# Ranking minibinder variants against an excisionase-family protein

The target was an excisionase-family DNA binding domain-containing protein from Alphaproteobacteria.

Target sequence: MNVFHTVEQVAERLGLHPKTVLRFIREGRLRATRVGKSYRIIASDLDAFAGVDTSAAKHSVRVTSILEVGDLDLDRAQTIATFLSTAIMSTQARPNPIQLTTAFDDAARLLKVVIIGTPADTAQLLQLTQIQLENLR

Starting binder sequence: HLTEREVILDIIYAVADRFFAKVREIVAEIGEPKKWALWGWQYDDDGRFAMLGVISFGDRELPLEFSAPTPRELRRKLFN

All structures here were computer models of binder and target together, and every binding outcome was a prediction drawn from them rather than a measurement.

## Binder helix 1

The first mutant was Ile12Leu, in the binder's first helix, where the isoleucine rested against target Ser85, Thr86 and Met89. With Ile12Leu, predicted binding weakened sharply relative to the parent sequence (the best design so far, here the starting one). The mutant could not be placed reliably on the target. Since the two side chains are the same size, the position of the branch probably mattered.

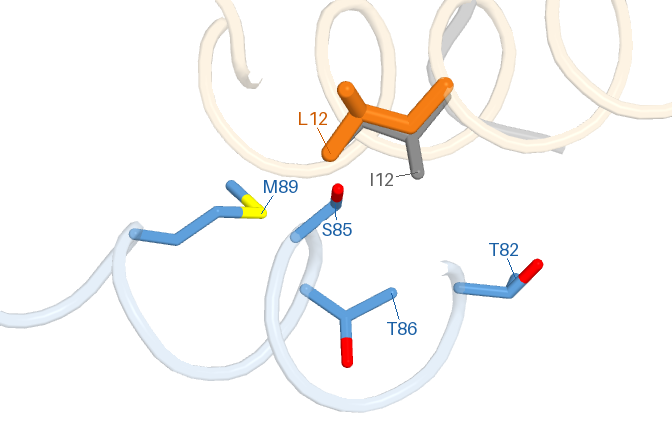
Ile12Leu overlaid on the parent pose, with the old side chain in gray, the new one in orange, and target Thr82, Ser85, Thr86 and Met89 in blue. In every panel, a dashed line is a polar contact in that particular model; the text counts only contacts that most of the models share.

Further along the helix, Arg24Gly removed a side chain that touched target Leu74, formed a salt bridge with Asp75 and hydrogen-bonded to Gln78. The change greatly weakened predicted binding, and no dependable complex emerged. Glycine can replace none of those interactions and also tends to destabilize helices, so either effect could have contributed.

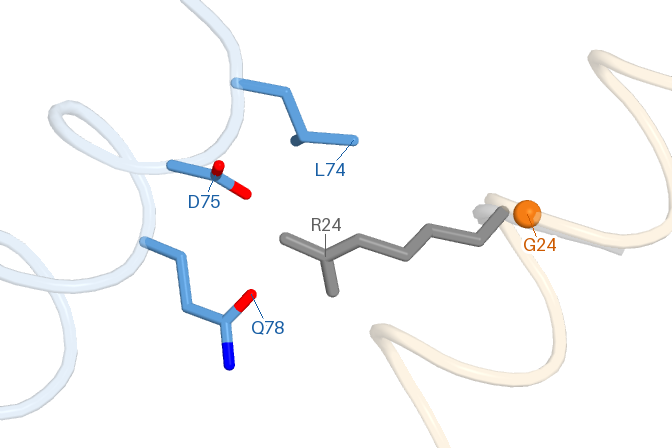
Arg24Gly overlaid on the parent pose, beside target Leu74, Asp75 and Gln78.

## Backbone pairing with the target strand

Leu38Arg altered the binder's first strand, where the leucine's backbone hydrogen-bonded to target Thr102. In the prediction, it appeared to impair binding severely, leaving the binder's placement uncertain. Arginine has the same backbone groups, so the contacts alone did not explain this. A hydrophobic side chain may have helped hold the strand in position.

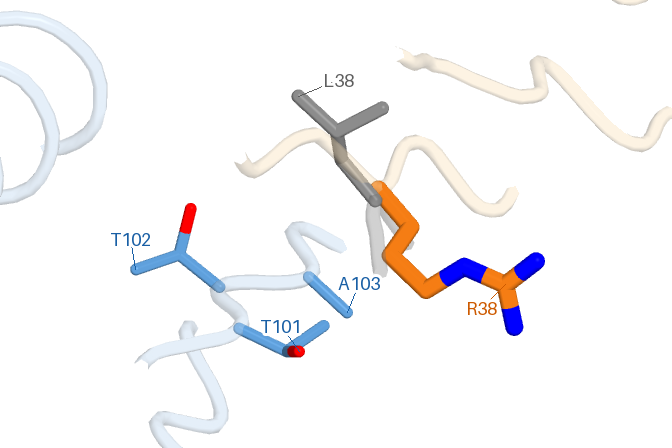
Leu38Arg with target Thr101, Thr102 and Ala103.

Gly40Met added a side chain in the loop after that strand, where the glycine made a backbone hydrogen bond with target Leu100. The takeaway for Gly40Met: predicted binding deteriorated badly. The model gave no trustworthy arrangement. Methionine may have lacked room, or the loop may have needed a backbone conformation that glycine adopts more easily.

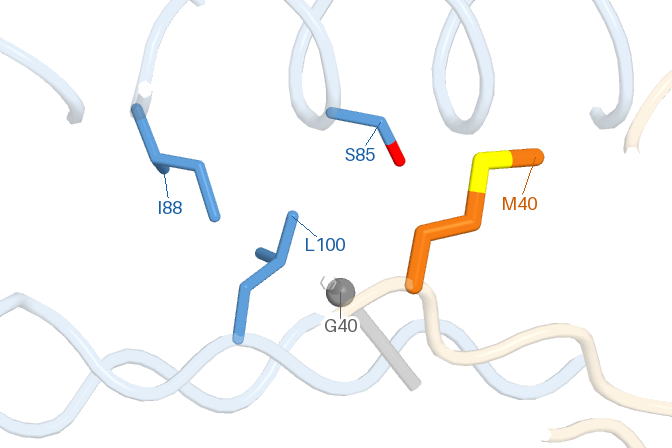
Gly40Met superimposed on the parent pose, near target Ser85, Ile88 and Leu100.

## The helix-to-helix face

Arg5Leu came near the start of binder helix 1, where the arginine lay against target Met89. Predicted binding after Arg5Leu was far worse than that of the parent sequence, with no reliable bound position. Leucine would normally suit a methionine neighbor, so my guess is that arginine's reach or polar tip was useful here.

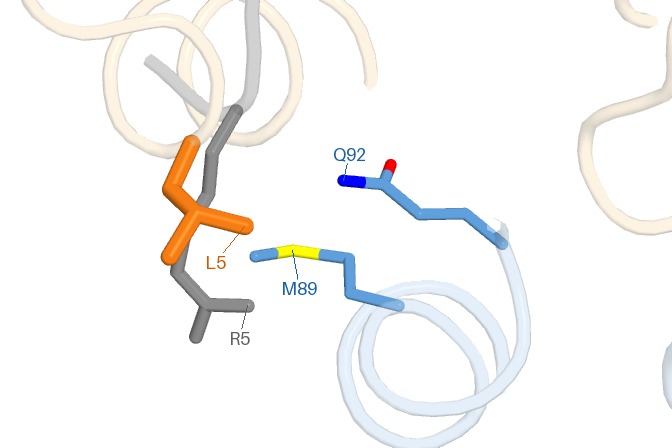
Arg5Leu next to target Met89 and Gln92.

Phe20Leu, in the same helix, replaced a ring that leaned on target Gln78. With Phe20Leu, modeled binding fell steeply, and the complex became too uncertain to interpret. Hydrophobicity alone seemed insufficient, perhaps because leucine lacks the broad, flat face that a ring can lay along a glutamine.

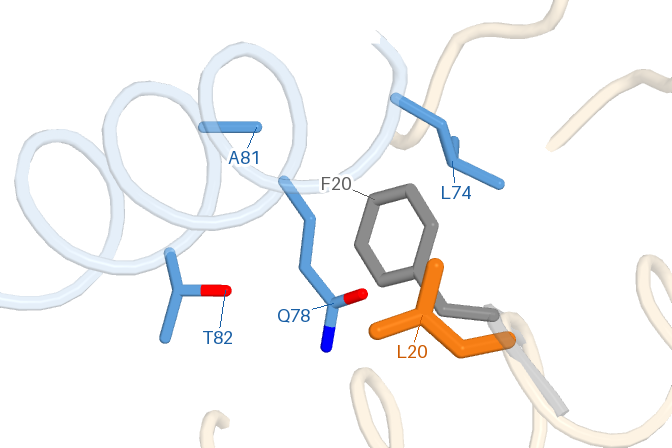
Phe20Leu overlaid on the parent pose, with target Leu74, Gln78, Ala81 and Thr82.

Phe20Arg swapped the same ring beside target Gln78 for a long, charged side chain. It weakened predicted binding by a wide margin and yielded no credible docking. Although arginine can hydrogen-bond to glutamine, this result also suggested a preference for the ring's shape and packing.

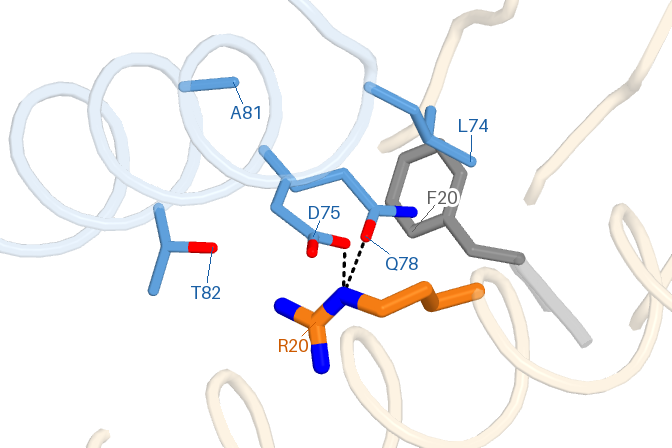
Phe20Arg among target Leu74, Asp75, Gln78, Ala81 and Thr82.

## Strand 1 and the loop leading into it

Lys35Tyr sat at the start of binder strand 1, where the lysine contacted target Asp105. It appeared to impair modeled binding heavily, and the binder found no well-defined position. Losing a positive charge near an aspartate was one possible cause and adding a bulky ring was another. This mutant could not separate them.

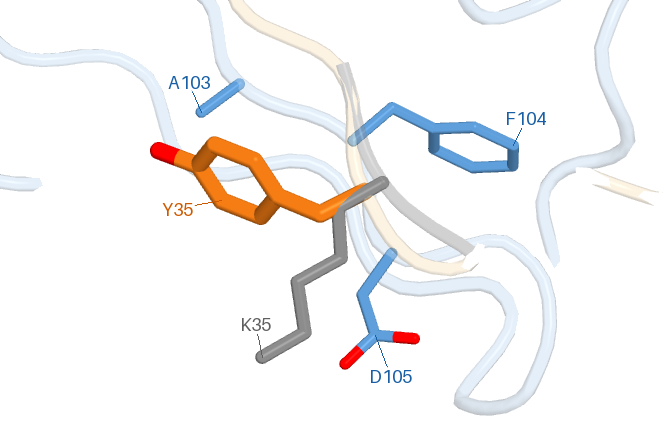
Lys35Tyr superimposed on the parent pose, beside target Ala103, Phe104 and Asp105.

Lys34Val changed the preceding loop residue, whose backbone hydrogen-bonded to that of target Asp106. The takeaway for Lys34Val: predicted binding improved, and this mutant became the parent sequence.

Val34 kept the backbone bond and binder Pro33 gained contact with target Asp106, while binder Val23, Arg24 and Trp36 lost touch with target Leu74. The valine side chain made no contact of its own, so the benefit was probably indirect. Its preference for extended backbones may have steadied the entry into the strand.

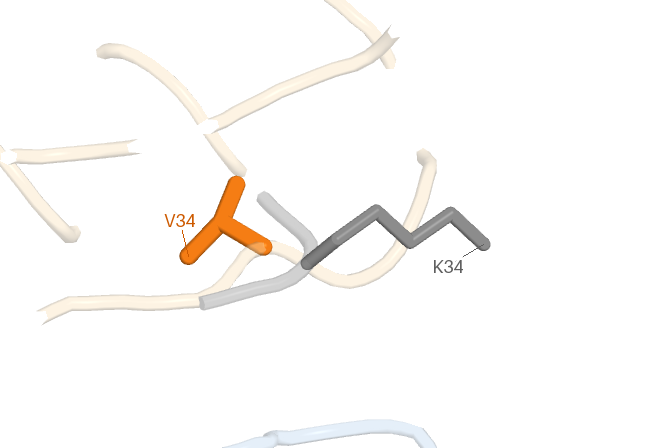
Lys34Val, with no target residue close enough to be drawn.

On that new parent, Leu38His changed the strand residue whose backbone paired with target Thr102. Computed binding after Leu38His was far worse than that of the parent sequence. His38 touched target Ala103, the Thr102 bonds disappeared and the binder shifted.

Binder Asp17 gained a hydrogen bond to target Gln78, and binder Phe20 and Val23 reached Leu74. However, binder Arg5 and Leu9 left target Met89, and Val34 lost its bond to Asp106. The new contacts apparently could not make up for the disrupted strand pairing.

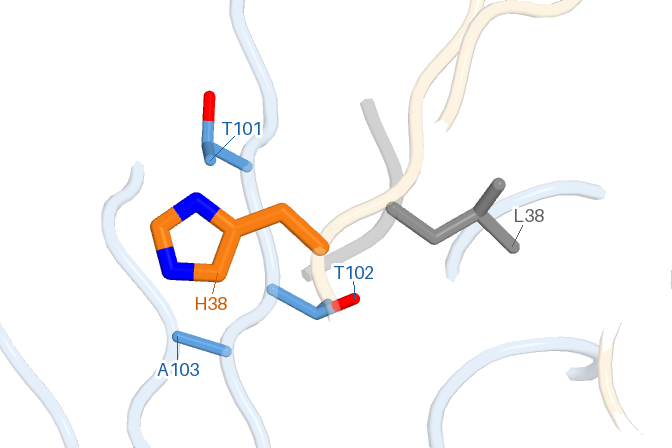
Leu38His with target Thr101, Thr102 and Ala103.

Leu38Gln put a flexible, neutral, polar side chain at the same position opposite target Thr102. With Leu38Gln, predicted binding dropped drastically, and no convincing complex formed. Glutamine is uncharged and close to leucine in size, which pointed to lost hydrophobic character as the shared problem at this position.

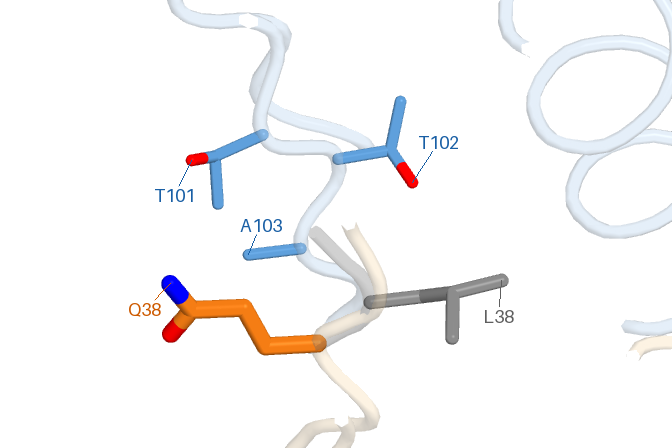
Leu38Gln overlaid on the parent pose, opposite target Thr101, Thr102 and Ala103.

Trp36Phe shrank a strand 1 residue that nestled against target Ala77, Ala81, Thr102 and Phe104 and paired its backbone with Phe104. The change strongly weakened predicted binding and left the binding geometry unresolved. Tryptophan spanned the target's helix and strand, and a single ring was probably too small to do the same.

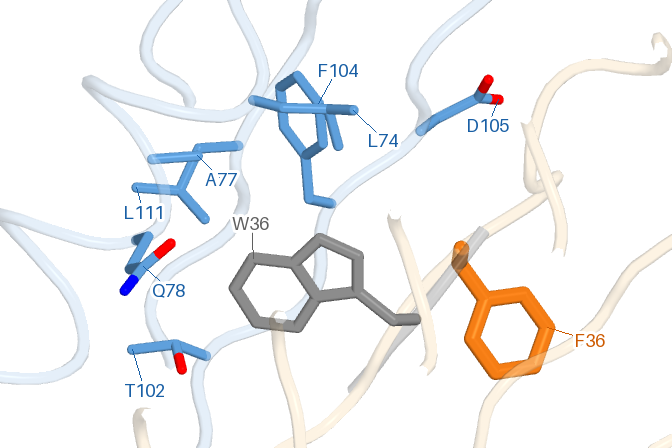
Trp36Phe overlaid on the parent pose, among target Leu74, Ala77, Gln78, Thr102, Phe104, Asp105 and Leu111.

## Opposite target Ser85 and Thr102

Ile12Leu was next made with Val34 present, the helix 1 isoleucine still touching target Ser85, Thr86 and Met89. It again appeared to impair predicted binding severely, with no reliable placement. The same result in two backgrounds supported the idea that this patch selected for isoleucine's shape.

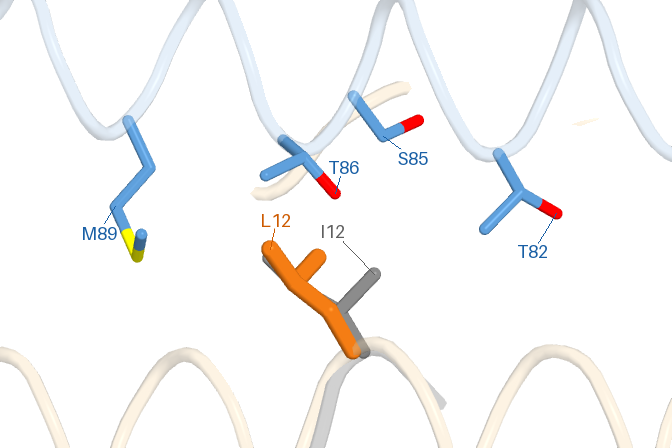
Ile12Leu beside target Thr82, Ser85, Thr86 and Met89.

Leu38Arg was also made on the Val34 parent, where the leucine's backbone bonded to target Thr102. The takeaway for Leu38Arg: modeled binding deteriorated greatly. The binder moved, and Arg38 traded the Thr102 bonds for contact with target Ala103.

Binder Asp17 bonded to target Gln78, Val23 met target Leu74, and Trp39 met target Ala81. Meanwhile, binder Lys35 lost its contact and salt bridge with target Asp105, and Trp36 left target Ala77. As with histidine, replacing the leucine seemed to unseat the strand.

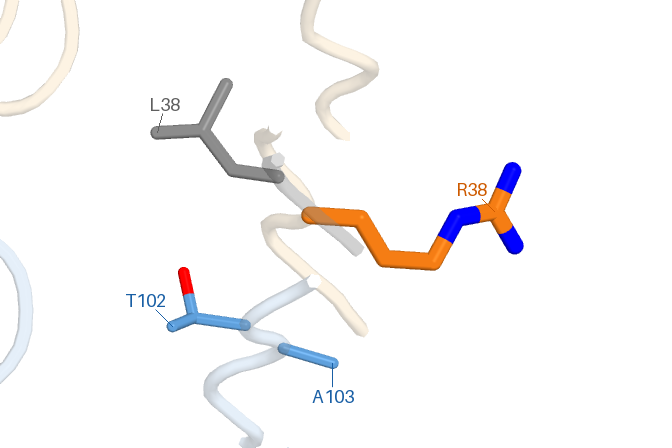
Leu38Arg near target Thr102 and Ala103.

## The loop into strand 2

Trp41Pro replaced a binder loop residue that touched target Ile88, Met89 and Gln92 and hydrogen-bonded to the backbone of Ser85. Predicted binding after Trp41Pro was better than that of the parent sequence, so Pro41 was carried forward alongside Val34.

The proline sat against target Ser85 and Ile88, and binder Val23, Arg24 and Trp36 regained contact with target Leu74. A compact, rigid residue may have let the whole binder settle more evenly, outweighing the contacts lost with the tryptophan.

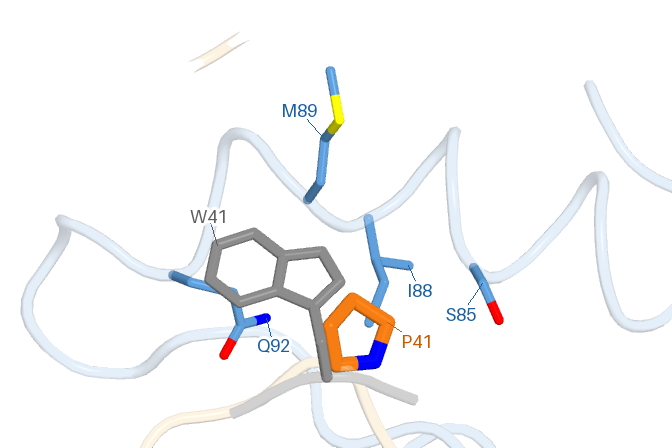
Trp41Pro with target Ser85, Ile88, Met89 and Gln92.

Gln42Arg changed the adjacent residue in binder strand 2, which contacted target Gln92 and Gln99. With Gln42Arg, predicted binding held about steady, and the change was not kept. Arg42 only grazed Gln92, while binder Pro41 picked up target Met89. The glutamine's contacts were probably minor or easily offset.

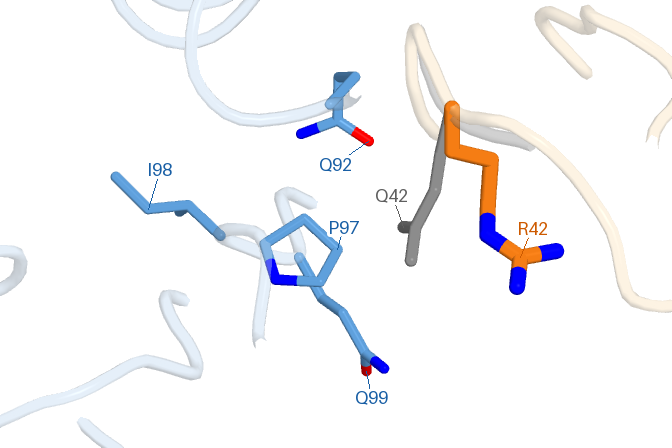
Gln42Arg near target Gln92, Pro97, Ile98 and Gln99.

## Opposite target Gln78, Thr101 and Asp105

Phe20Pro replaced the helix 1 ring that lay against target Gln78. It weakened predicted binding substantially. Pro20 still touched Gln78, but binder Arg24 and Trp36 lost target Leu74. Like leucine and arginine, proline probably could not stand in for the ring, and its lack of a backbone NH may also have distorted the helix.

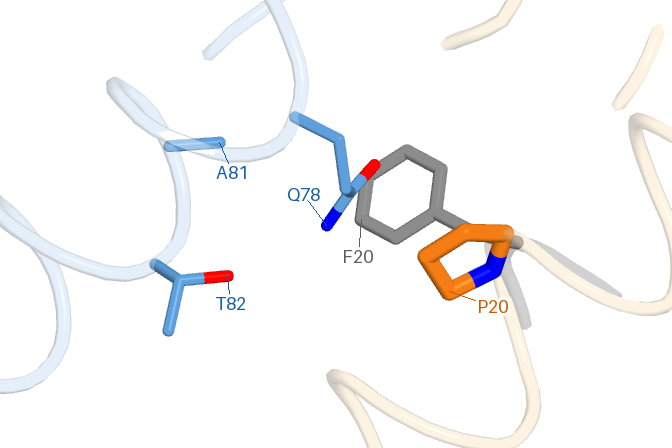
Phe20Pro beside target Gln78, Ala81 and Thr82.

Trp39Thr changed a strand 1 residue that, in this parent, only brushed target Leu100 and Thr101. It appeared to improve modeled binding and joined Val34 and Pro41 in the parent sequence. Thr39 hydrogen-bonded to target Thr101, and binder Pro41 gained contact with target Met89. Threonine favors strands and offers a hydroxyl, which likely suited this polar neighbor better than a large, loosely engaged ring.

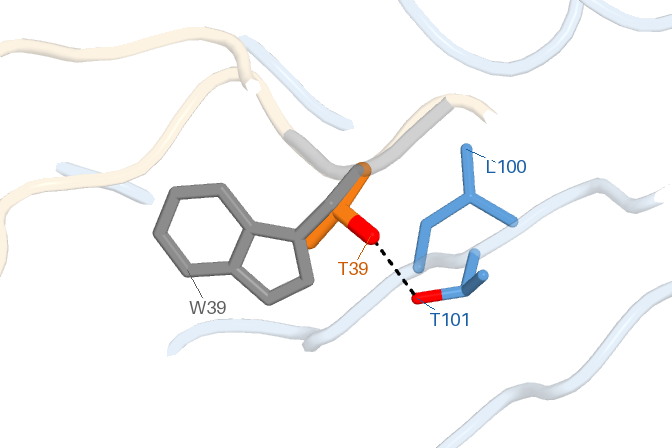
Trp39Thr opposite target Leu100 and Thr101.

Lys35Glu reversed the charge of the strand 1 lysine, which lay against target Asp105 and formed a salt bridge with it. Predicted binding after Lys35Glu was roughly on par with that of the parent sequence, which kept Lys35.

Glu35 stayed in contact with Asp105 despite the like charges, suggesting that the salt bridge contributed little. That made bulk or shape a likelier explanation than charge for Lys35Tyr, although the two mutants had different parents.

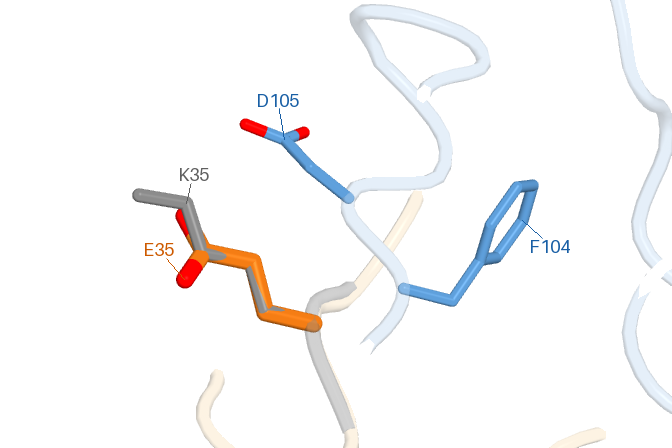
Lys35Glu beside target Phe104 and Asp105.

## The interface as a whole

The best design combined Lys34Val, Trp39Thr and Trp41Pro. Its predicted binding was far better than that of the starting binder, and its interface was modeled with confidence.

Final binder sequence: HLTEREVILDIIYAVADRFFAKVREIVAEIGEPVKWALTGPQYDDDGRFAMLGVISFGDRELPLEFSAPTPRELRRKLFN

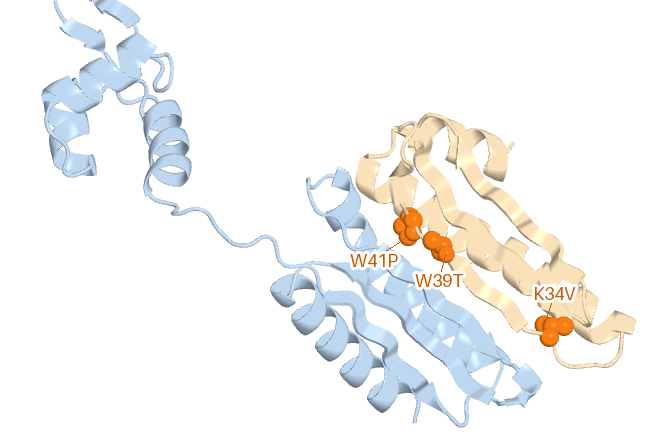
The whole final complex, with the target in pale blue, the binder in pale orange and the side chains that differ from the start as orange spheres.

The predictions favored a binder that laid a helix along the target's helix and paired a strand with the target's strand. On the binder helix, they favored beta-branched Ile12 against target Ser85, Thr86 and Met89, with Arg5, Ile8 and Leu9 also gathered around that methionine. Further along, they preferred aromatic Phe20 against target Gln78, and long, positive Arg24 reaching target Leu74, Asp75 and Gln78.

The strand pairing ran through the backbones of binder Val34, Trp36, Leu38 and Gly40, bonded respectively to target Asp106, Phe104, Thr102 and Leu100. Along this stretch of the binder, the models favored valine at 34, the full tryptophan ring system at 36, hydrophobic leucine at 38, a small hydrogen-bonding threonine at 39, glycine at 40 and compact proline at 41. Positions 35 and 42 each tolerated a change in charge.

The predictions argued against polar or charged residues at binder position 38, a smaller ring at 36, tyrosine at 35 and bulk at 40. In the helix, they disfavored leucine at 5 or 12, glycine at 24 and loss of the ring at 20. Even conservative swaps carried large predicted costs, and positions that met the target only through their backbone still needed a suitable side chain.